Client: A histidine stands out at this site, in a loop just ahead of a helix. The target is a LuxR family transcriptional regulator from Flavobacteriaceae, possibly just one domain, and the binder is a 66-residue minibinder.

The target sequence is: MKKDFNILLADDHSVVRHGISLLLKEAFRSINITHADSFDEVVSKLRQKQDLIFLDINLPGGNSTKMVEKIKQNHPNLLILMFSAYDETQYALRYIHAGANGFLNKDSSDEEIIKAVRSVIETGKYISDVVKEKILENALNKTPINPLEILSDREIEVAELLVNGEGNLEISNKLNIQMTTVSTFKNRIFEKLGINNVVRLVEILKIYKN

The starting binder is: LPRSMFISFYRIAARNLDLAKRLAAELRASGKRSDREQGNVAYRILKRGKNPEEVKAALEEIRRAQ

Predicted complex (target, then binder):
């Protein structure tokens, strides 16, 4: 006899959770769906047996990849499928490395969502074709999973000061370099990380540095 | 209601308009006020859009503003 498959949907938007619920109930028999709108509620709901979680990156009370690590530490057999509007090529590998079983874009078709759930149940993984291509590219080019590893020590120092809100003059004085050199480092950091503003830099440092 | 809720619902409607219609109806019938509020917004979005192409155009405008 098949047991019921328990799925937890974690997103702070009811339209997302109920939309996925309607889709999954049509595609799968013998599933039970539970909802959470915050990370605290996820922790509470994981006291009951869950087999799979759809996990939003921006869940209130979550802390990026650290919330995935925490869930896996306490629930090593729980299948974690990230469900995010974020760019797969930028985020999927970080979350998979943290312990997620897959990364699914919120723009995915209904068929791709169903395929992802089947794949995670059957093999323990879902990796989209776009992310598979990125994994291969990274392996061939030896690109590290932590993007901060591509930065020099000096570039890390400049990046940390930038996210603290310091201006070029303040940075030049602290590091004993010219302001034009600070601008060069800033541009190099943005190019290496593939970003165009400090807000994106804050996000990267929040994820990858204490 | 936050802008991310509008984007989320437009995303669903762009890929499956019939699912989006059922979702809006279900949320409007919910016992939870927050669900009903989102369902009412979803209903208004669908009422403004007459076909899937109008919904996709609205989603593209929202994505560009991100």
């Amino acid at each position: 006899m098949k047991k019921d498959f328990n799925i937890l949907l974690a997103d702070d938007h009811s339209v997302v959770r109920h939309g996925i619920s309607l889709l999954l109930k049509e595609a799968f028999r013998s599933i039970n769906i539970t909802h959470a709108d915050s990370f605290d509620e996820v922790v509470s709901k994981l006291r009951q047996k869950q087999d799979l979680i759809f996990l939003d990156i921006n869940l209130p009370g979550g802390n990026s990849t650290k919330m995935v690590e925490k869930i896996k530490q306490n629930h090593p057999n729980l299948l974690i499928l990230m469900f995010s509007a974020y760019d797969e090529t930028q985020y999927a590998l970080r979350y998979i490395h943290a312990g997620a079983n897959g990364f699914l874009n919120k723009d995915s078709s209904d068929e791709e969502i169903i395929k992802a759930v089947r794949s995670v149940i059957e093999t323990g993984k879902y990796i989209s074709d776009v992310v598979k291509e990125k994994i291969l590219e990274n392996a061939l080019n030896k690109t590290p999973i932590n993007p901060l590893e591509i930065l020099s020590d000096r570039e890390i120092e400049v990046a940390e000061l930038l996210v603290n809100g310091e201006g070029n003059l303040e940075i030049s004085n602290k590091l004993n370099i010219q302001m034009t050199t600070v601008s060069t480092f800033k541009n190099r950091i943005f190019e290496k990380l593939g970003i165009n503003n400090v807000v994106r830099l804050v996000e990267i440092l929040k994820i990858y540095k204490n | 209601l936050p802008r991310s809720m509008f984007i989320s619902f437009y995303r669903i409607a762009a890929r499956n308009l019939d699912l989006a219609k059922r979702l809006a109806a279900e949320l409007r019938a919910s016992g939870k006020r927050s669900d009903r509020e989102q369902g009412n917004v979803a209903y208004r979005i669908l009422k403004r859009g007459k076909n899937p192409e109008e919904v996709k155009a609205a989603l593209e405008e929202i994505r560009r503003a991100q």

Consultant: That is the target's His13, which hydrogen-bonds to binder Ser4. The adjoining target helix presents Ser14, Val15, His18 and Leu22, while Asp107 and Asp110 supply negative charge. All structures and outcomes here are computed predictions, with no experiment to confirm them. Each mutant is compared with the parent sequence, meaning the best binder so far.

Client: What do Ser34Lys and Gln38Glu do in the binder's third helix?

Consultant: Predicted binding is greatly improved. Ser34 has no lasting contact, whereas Lys34 forms salt bridges with target Asp12 and Asp37, despite the like charge of target Arg17 nearby. Glu38 keeps glutamine's hydrogen bonds to the backbone of target Ser14 and Val15 and adds packing against His13. A carboxylate generally suits the exposed amides at a helix's start, so either mutation could be helping. Both enter the parent sequence.

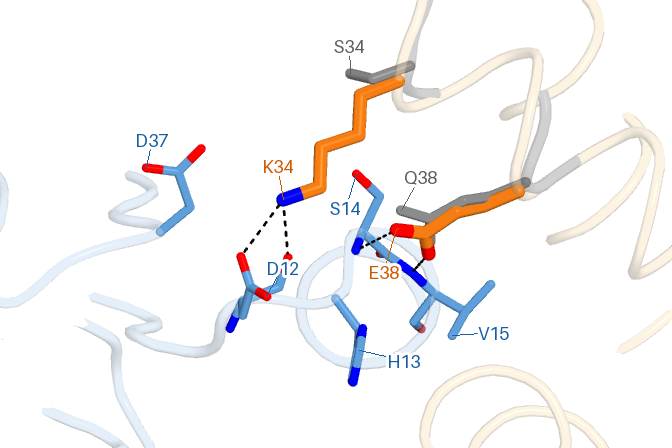
Ser34Lys and Gln38Glu beside target Asp12, His13, Ser14, Val15 and Asp37, with old side chains gray, new ones orange and target residues blue. Dashes in these pictures mark polar contacts in a single prediction; a bond that most other predictions lack is treated as absent in the text.

Client: How about Ser8Gln in the first helix, with Arg63Tyr in the fourth?

Consultant: Predicted binding is essentially unchanged, so the parent sequence stays. Ser8 only grazes the target, while the longer glutamine lies against its Val15, Val16, Gly19 and Ile20 in a shifted pose. Tyr63 gives up arginine's salt bridge to target Asp107, so gain and loss may cancel.

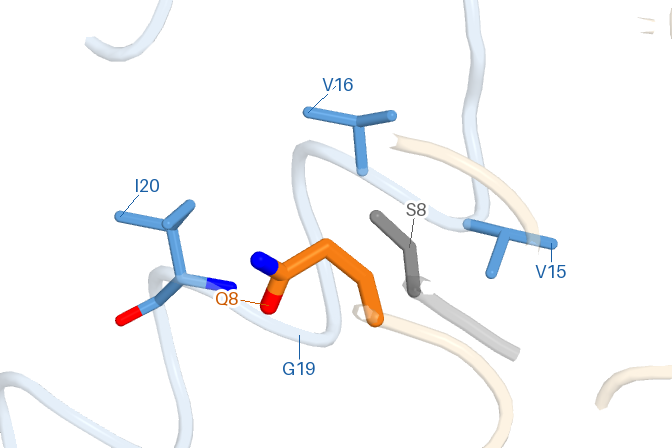
Ser8Gln with target Val15, Val16, Gly19 and Ile20, the old binder overlaid on the new pose.

Client: And Ser8Gln with Glu26Arg, in the second helix?

Consultant: That pair leaves predicted binding sharply reduced. Gln8 now contacts target Val15, Val16, Phe83 and the Lys106 backbone. Binder Glu26 hydrogen-bonds to target His18, but arginine scarcely reaches it. Since Gln8 is tolerated in the previous mutant, the charge reversal is the likelier cause.

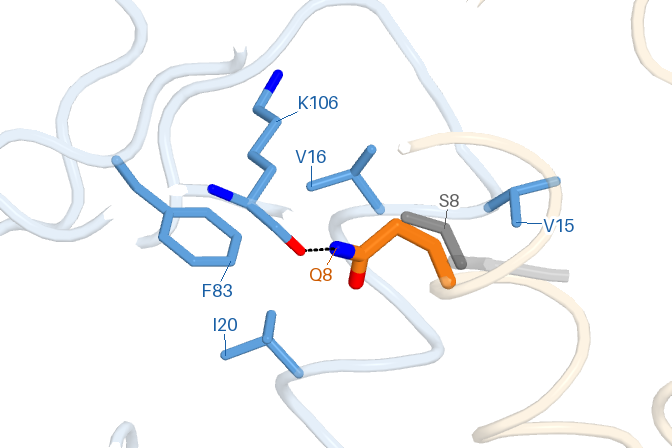
Ser8Gln overlaid near target Val15, Val16, Ile20, Phe83 and Lys106.

Client: What happens with Ser8Val and Glu38Asp?

Consultant: Predicted binding is heavily reduced. The mutant has no reliable placement on the target, so contacts cannot explain why. Aspartate might be too short for Glu38's backbone hydrogen bonds, but valine may also contribute.

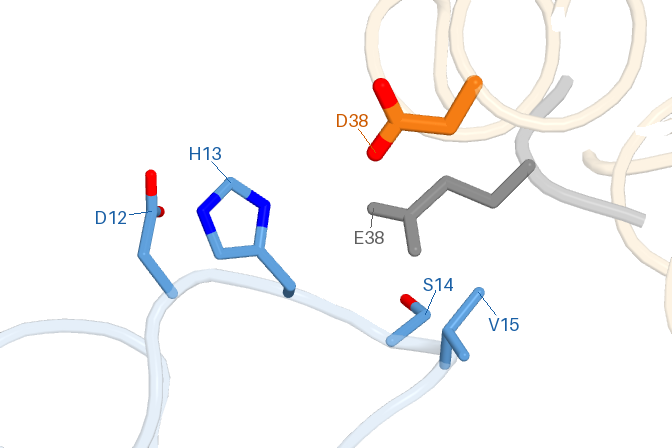
Glu38Asp with target Asp12, His13, Ser14 and Val15.

Client: Take Arg11Lys in the first helix and Asp35Ser in the third.

Consultant: They bring a large reduction in predicted binding. Lys11 retains the salt bridge to target Asp107 but loses arginine's packing against Lys106 and Asp107. Ser35 drops aspartate's hydrogen bond to target Ser14. Keeping the positive charge is apparently not enough in this combination.

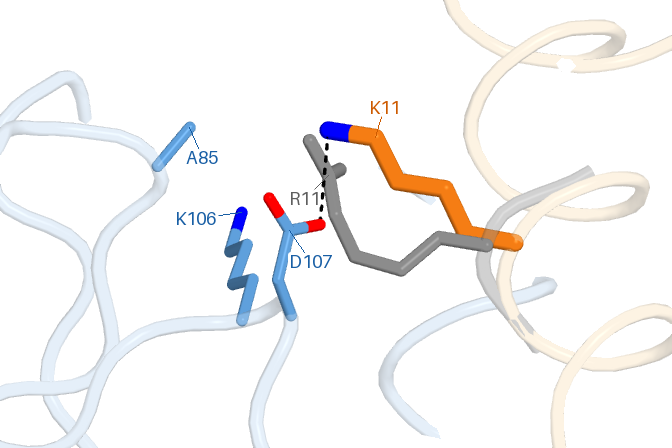
Arg11Lys beside target Ala85, Lys106 and Asp107.

Client: What of Lys34Thr with Glu38Asp?

Consultant: Predicted binding is reduced. The binder adopts a different pose, with Thr34 lacking lysine's salt bridges. Asp38 hydrogen-bonds to target His13 instead of the Ser14 and Val15 backbone. Both side chains are shorter, which suggests that reach matters here.

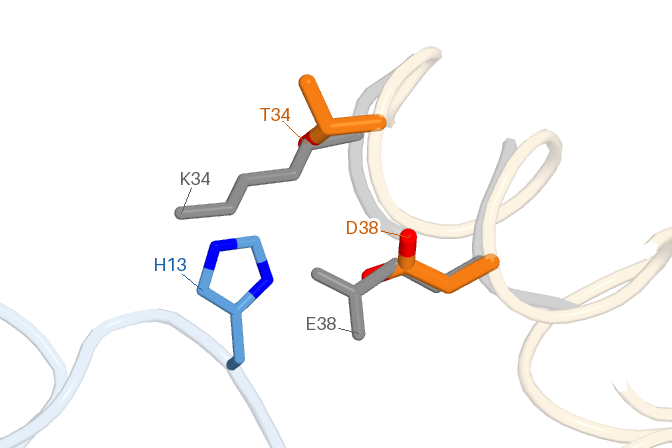
Lys34Thr and Glu38Asp near target His13, the old binder overlaid on the new pose.

Client: Suppose Ser8Gln comes with Leu59Ala, in the fourth helix.

Consultant: Then predicted binding is much improved. Gln8 again covers target Val15, Val16, Gly19 and Ile20, which serine hardly engages. The pose shifts, bringing binder Pro2 against target His13 and binder Arg3 into a salt bridge with Asp107. Position 59 makes no steady target contact before or after, so any effect is probably indirect. Given its earlier results, Gln8 cannot take sole credit. Both mutations join the parent sequence.

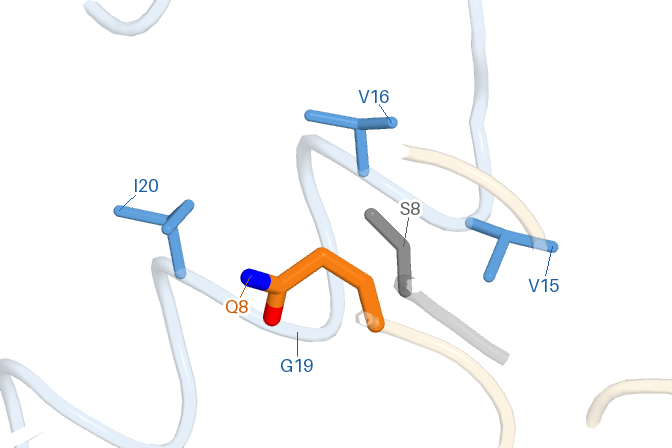
Ser8Gln overlaid beside target Val15, Val16, Gly19 and Ile20.

Client: Do Ser4Ala in the first helix and Leu23Met in the second matter?

Consultant: They leave predicted binding about the same, and neither is kept. Alanine rests against target Lys106 as serine does, and methionine takes over leucine's contact with target His18. The serine hydroxyl seems dispensable in this pose.

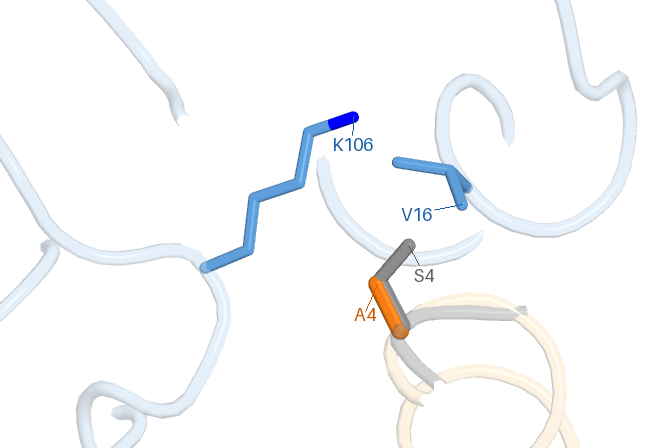
Ser4Ala with target Val16 and Lys106.

Client: What about Leu23Glu and Glu38Ile?

Consultant: Predicted binding is strongly reduced. In a shifted pose, Glu23 goes beyond leucine's packing on target His18, hydrogen-bonding to it, Ser14 and the Val15 backbone. Ile38, whose side chain cannot hydrogen-bond, loses steady contact. A carboxylate supplied from position 23 seems a poor substitute.

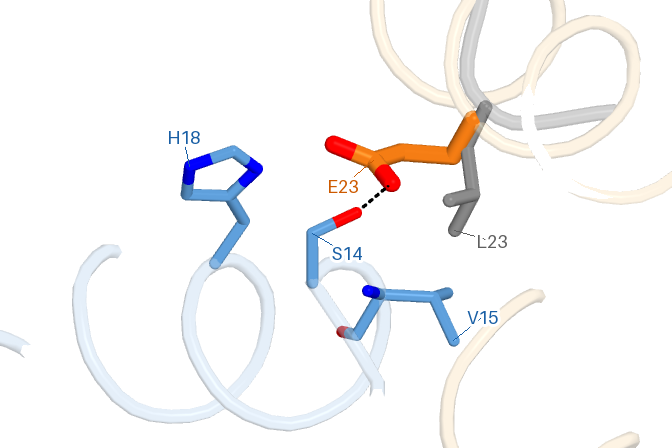
Leu23Glu overlaid near target Ser14, Val15 and His18.

Client: And Glu38Ile with Arg3Tyr, in the first helix?

Consultant: Here too, predicted binding is far reduced. Neutral Tyr3 loses the salt bridge to target Asp107, Ile38 only brushes Ser14 and Val15, and the binder moves. Either lost polar contact could be responsible.

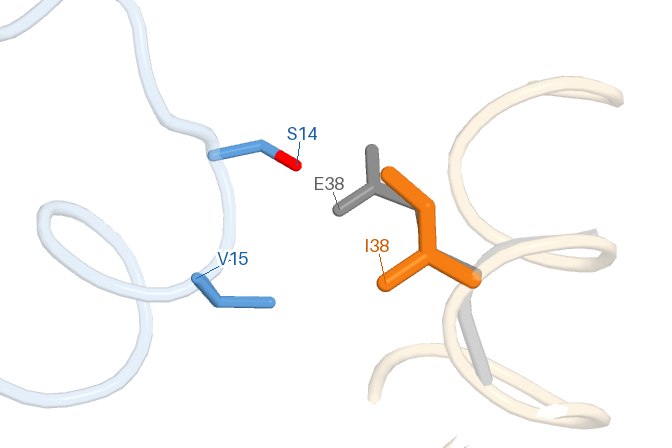
Glu38Ile overlaid beside target Ser14 and Val15.

Client: How does Phe9Tyr, also in the first helix, fare with Glu38Leu?

Consultant: The result is greatly reduced predicted binding. Phe9 packs against target Val15, but the more polar tyrosine hardly meets it as the pose shifts. Leu38 does touch Val15, yet that packing apparently cannot replace glutamate's hydrogen bonds.

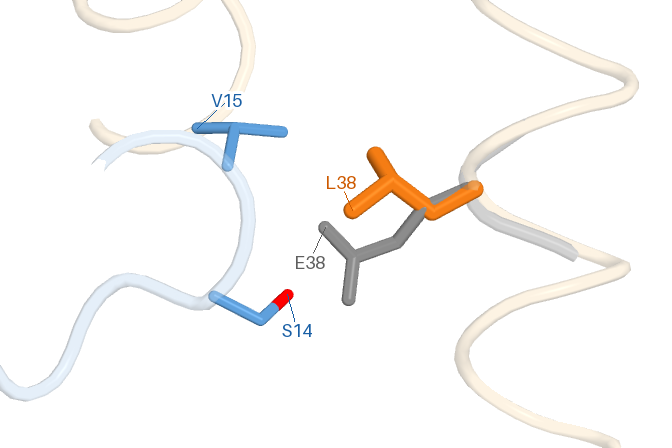
Glu38Leu overlaid near target Ser14 and Val15.

Client: Consider Arg11Leu with Lys34Arg.

Consultant: Predicted binding is reduced by a wide margin. In the current parent sequence, Arg11 hydrogen-bonds to the target's Ser108 backbone, rests on Ser109 and pairs with Asp110. Leucine merely skims Asp107, and the pose changes. Arg34 swaps lysine's salt bridge with target Asp12 for one with Asp37, so I suspect position 11 more.

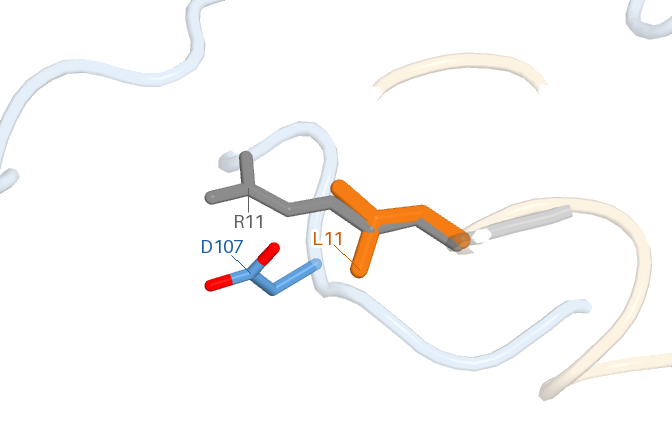
Arg11Leu overlaid beside target Asp107.

Client: What comes of Phe9Lys and Arg11Met?

Consultant: A steep reduction in predicted binding. No trustworthy pose emerges, so any explanation is tentative. The pair puts a charge where phenylalanine meets the target's nonpolar Val15 and removes one facing its Asp110.

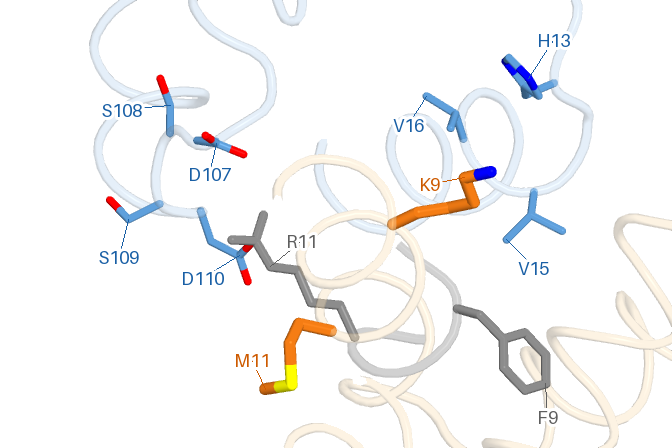
Phe9Lys and Arg11Met with target His13, Val15, Val16 and Asp107 through Asp110.

Client: And Phe9Leu with Arg11Ser?

Consultant: Again, predicted binding is much reduced. Leu9 preserves the packing on target Val15, but the short, neutral Ser11 has only marginal contact with Asp110. That points toward the lost arginine, without clearing leucine.

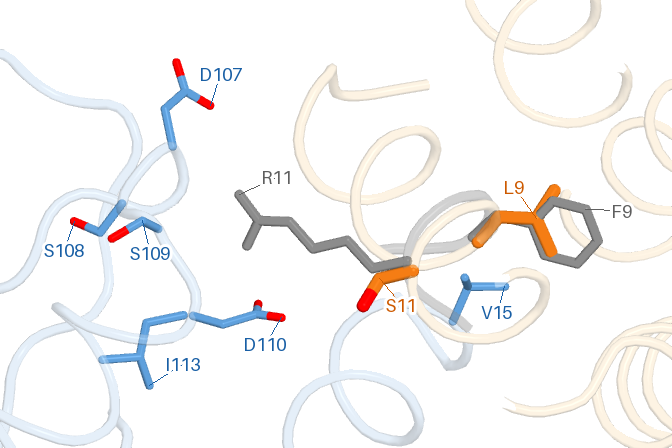
Phe9Leu and Arg11Ser with target Val15, Asp107 through Asp110, and Ile113.

Client: What do Lys34Leu and Glu38Ala give?

Consultant: Predicted binding comes out severely reduced. Neither nonpolar replacement holds on to the target, so the Asp12 salt bridge and the backbone hydrogen bonds disappear together. The binder shifts, and its Gln8 leaves target Gly19 and Ile20.

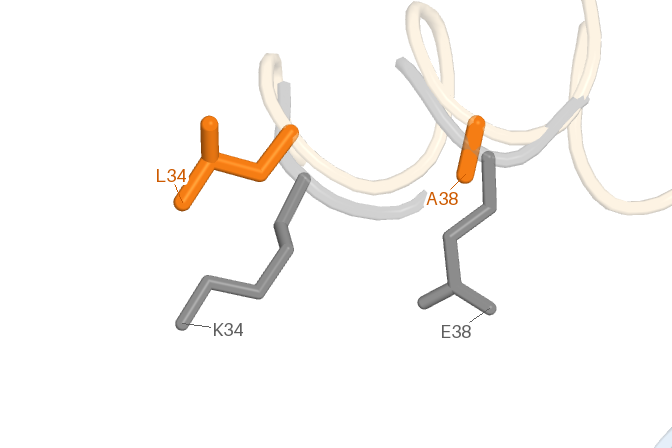
Lys34Leu and Glu38Ala overlaid, with no target residue near enough to draw.

Client: How about Arg11Lys with Glu38Arg?

Consultant: These leave predicted binding greatly reduced. In an altered pose, Lys11 pairs with target Asp107 instead of reproducing arginine's contacts from Ser108 to Asp110. Arg38 just grazes target Ser14, plausibly because a hydrogen-bond donor cannot serve backbone amides that need an acceptor.

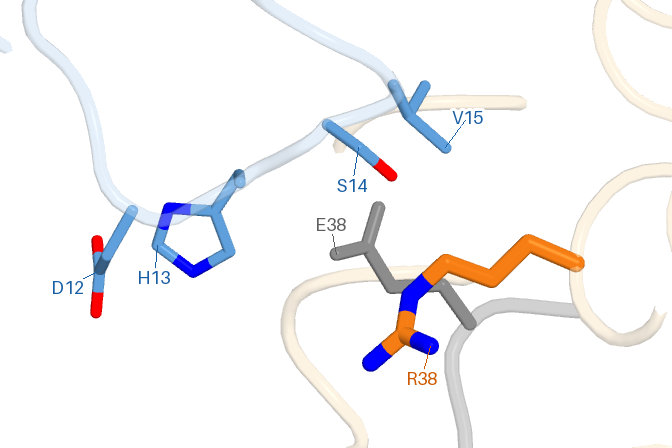
Glu38Arg with target Asp12, His13, Ser14 and Val15.

Client: And Lys34Trp with Glu38Ala?

Consultant: Predicted binding is markedly reduced. Trp34 finds no steady partner in place of target Asp12, Ala38 hardly reaches Val15, and the pose moves. Aromatic bulk does not appear to make up for the missing polar contacts.

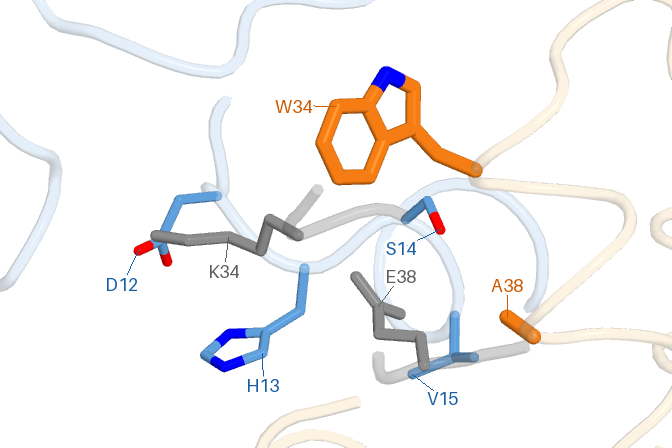
Lys34Trp and Glu38Ala with target Asp12, His13, Ser14 and Val15.

Client: Which design is best overall?

Consultant: The one carrying Ser8Gln, Ser34Lys, Gln38Glu and Leu59Ala. Its interface is confidently modelled, and its predicted binding is greatly improved over the start.

Its sequence is: LPRSMFIQFYRIAARNLDLAKRLAAELRASGKRKDREEGNVAYRILKRGKNPEEVKAAAEEIRRAQ

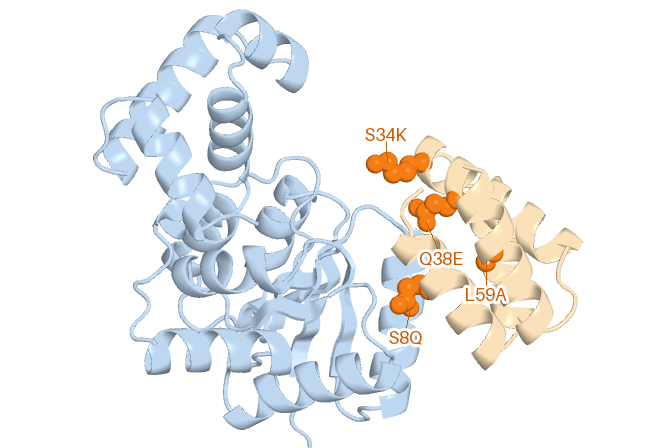
The whole final complex, target pale blue and binder pale orange, with side chains that differ from the start as orange spheres.

Client: So what does this target want from a binder?

Consultant: The predictions favor polar anchors around a largely nonpolar center, though mutations come in pairs, so individual roles are inferred. On the binder, they favor glutamate at 38 for the backbone of target Ser14 and Val15, a long positive side chain at 34 for Asp12, and aspartate at 35 for Ser14. Arginines at binder positions 3 and 11 suit the target's acidic stretch from Asp107 to Asp110.

In the center, binder Gln8 and Phe9 cover the surface around target Val15, with glutamine's benefit seen only alongside Ala59. Binder positions 4 and 23 tolerate conservative changes.

The predictions disfavor shortening Glu38 or making it nonpolar or positive, removing the charge at 34, and replacing Arg11, even with lysine. Every mutant doing one of these has reduced predicted binding.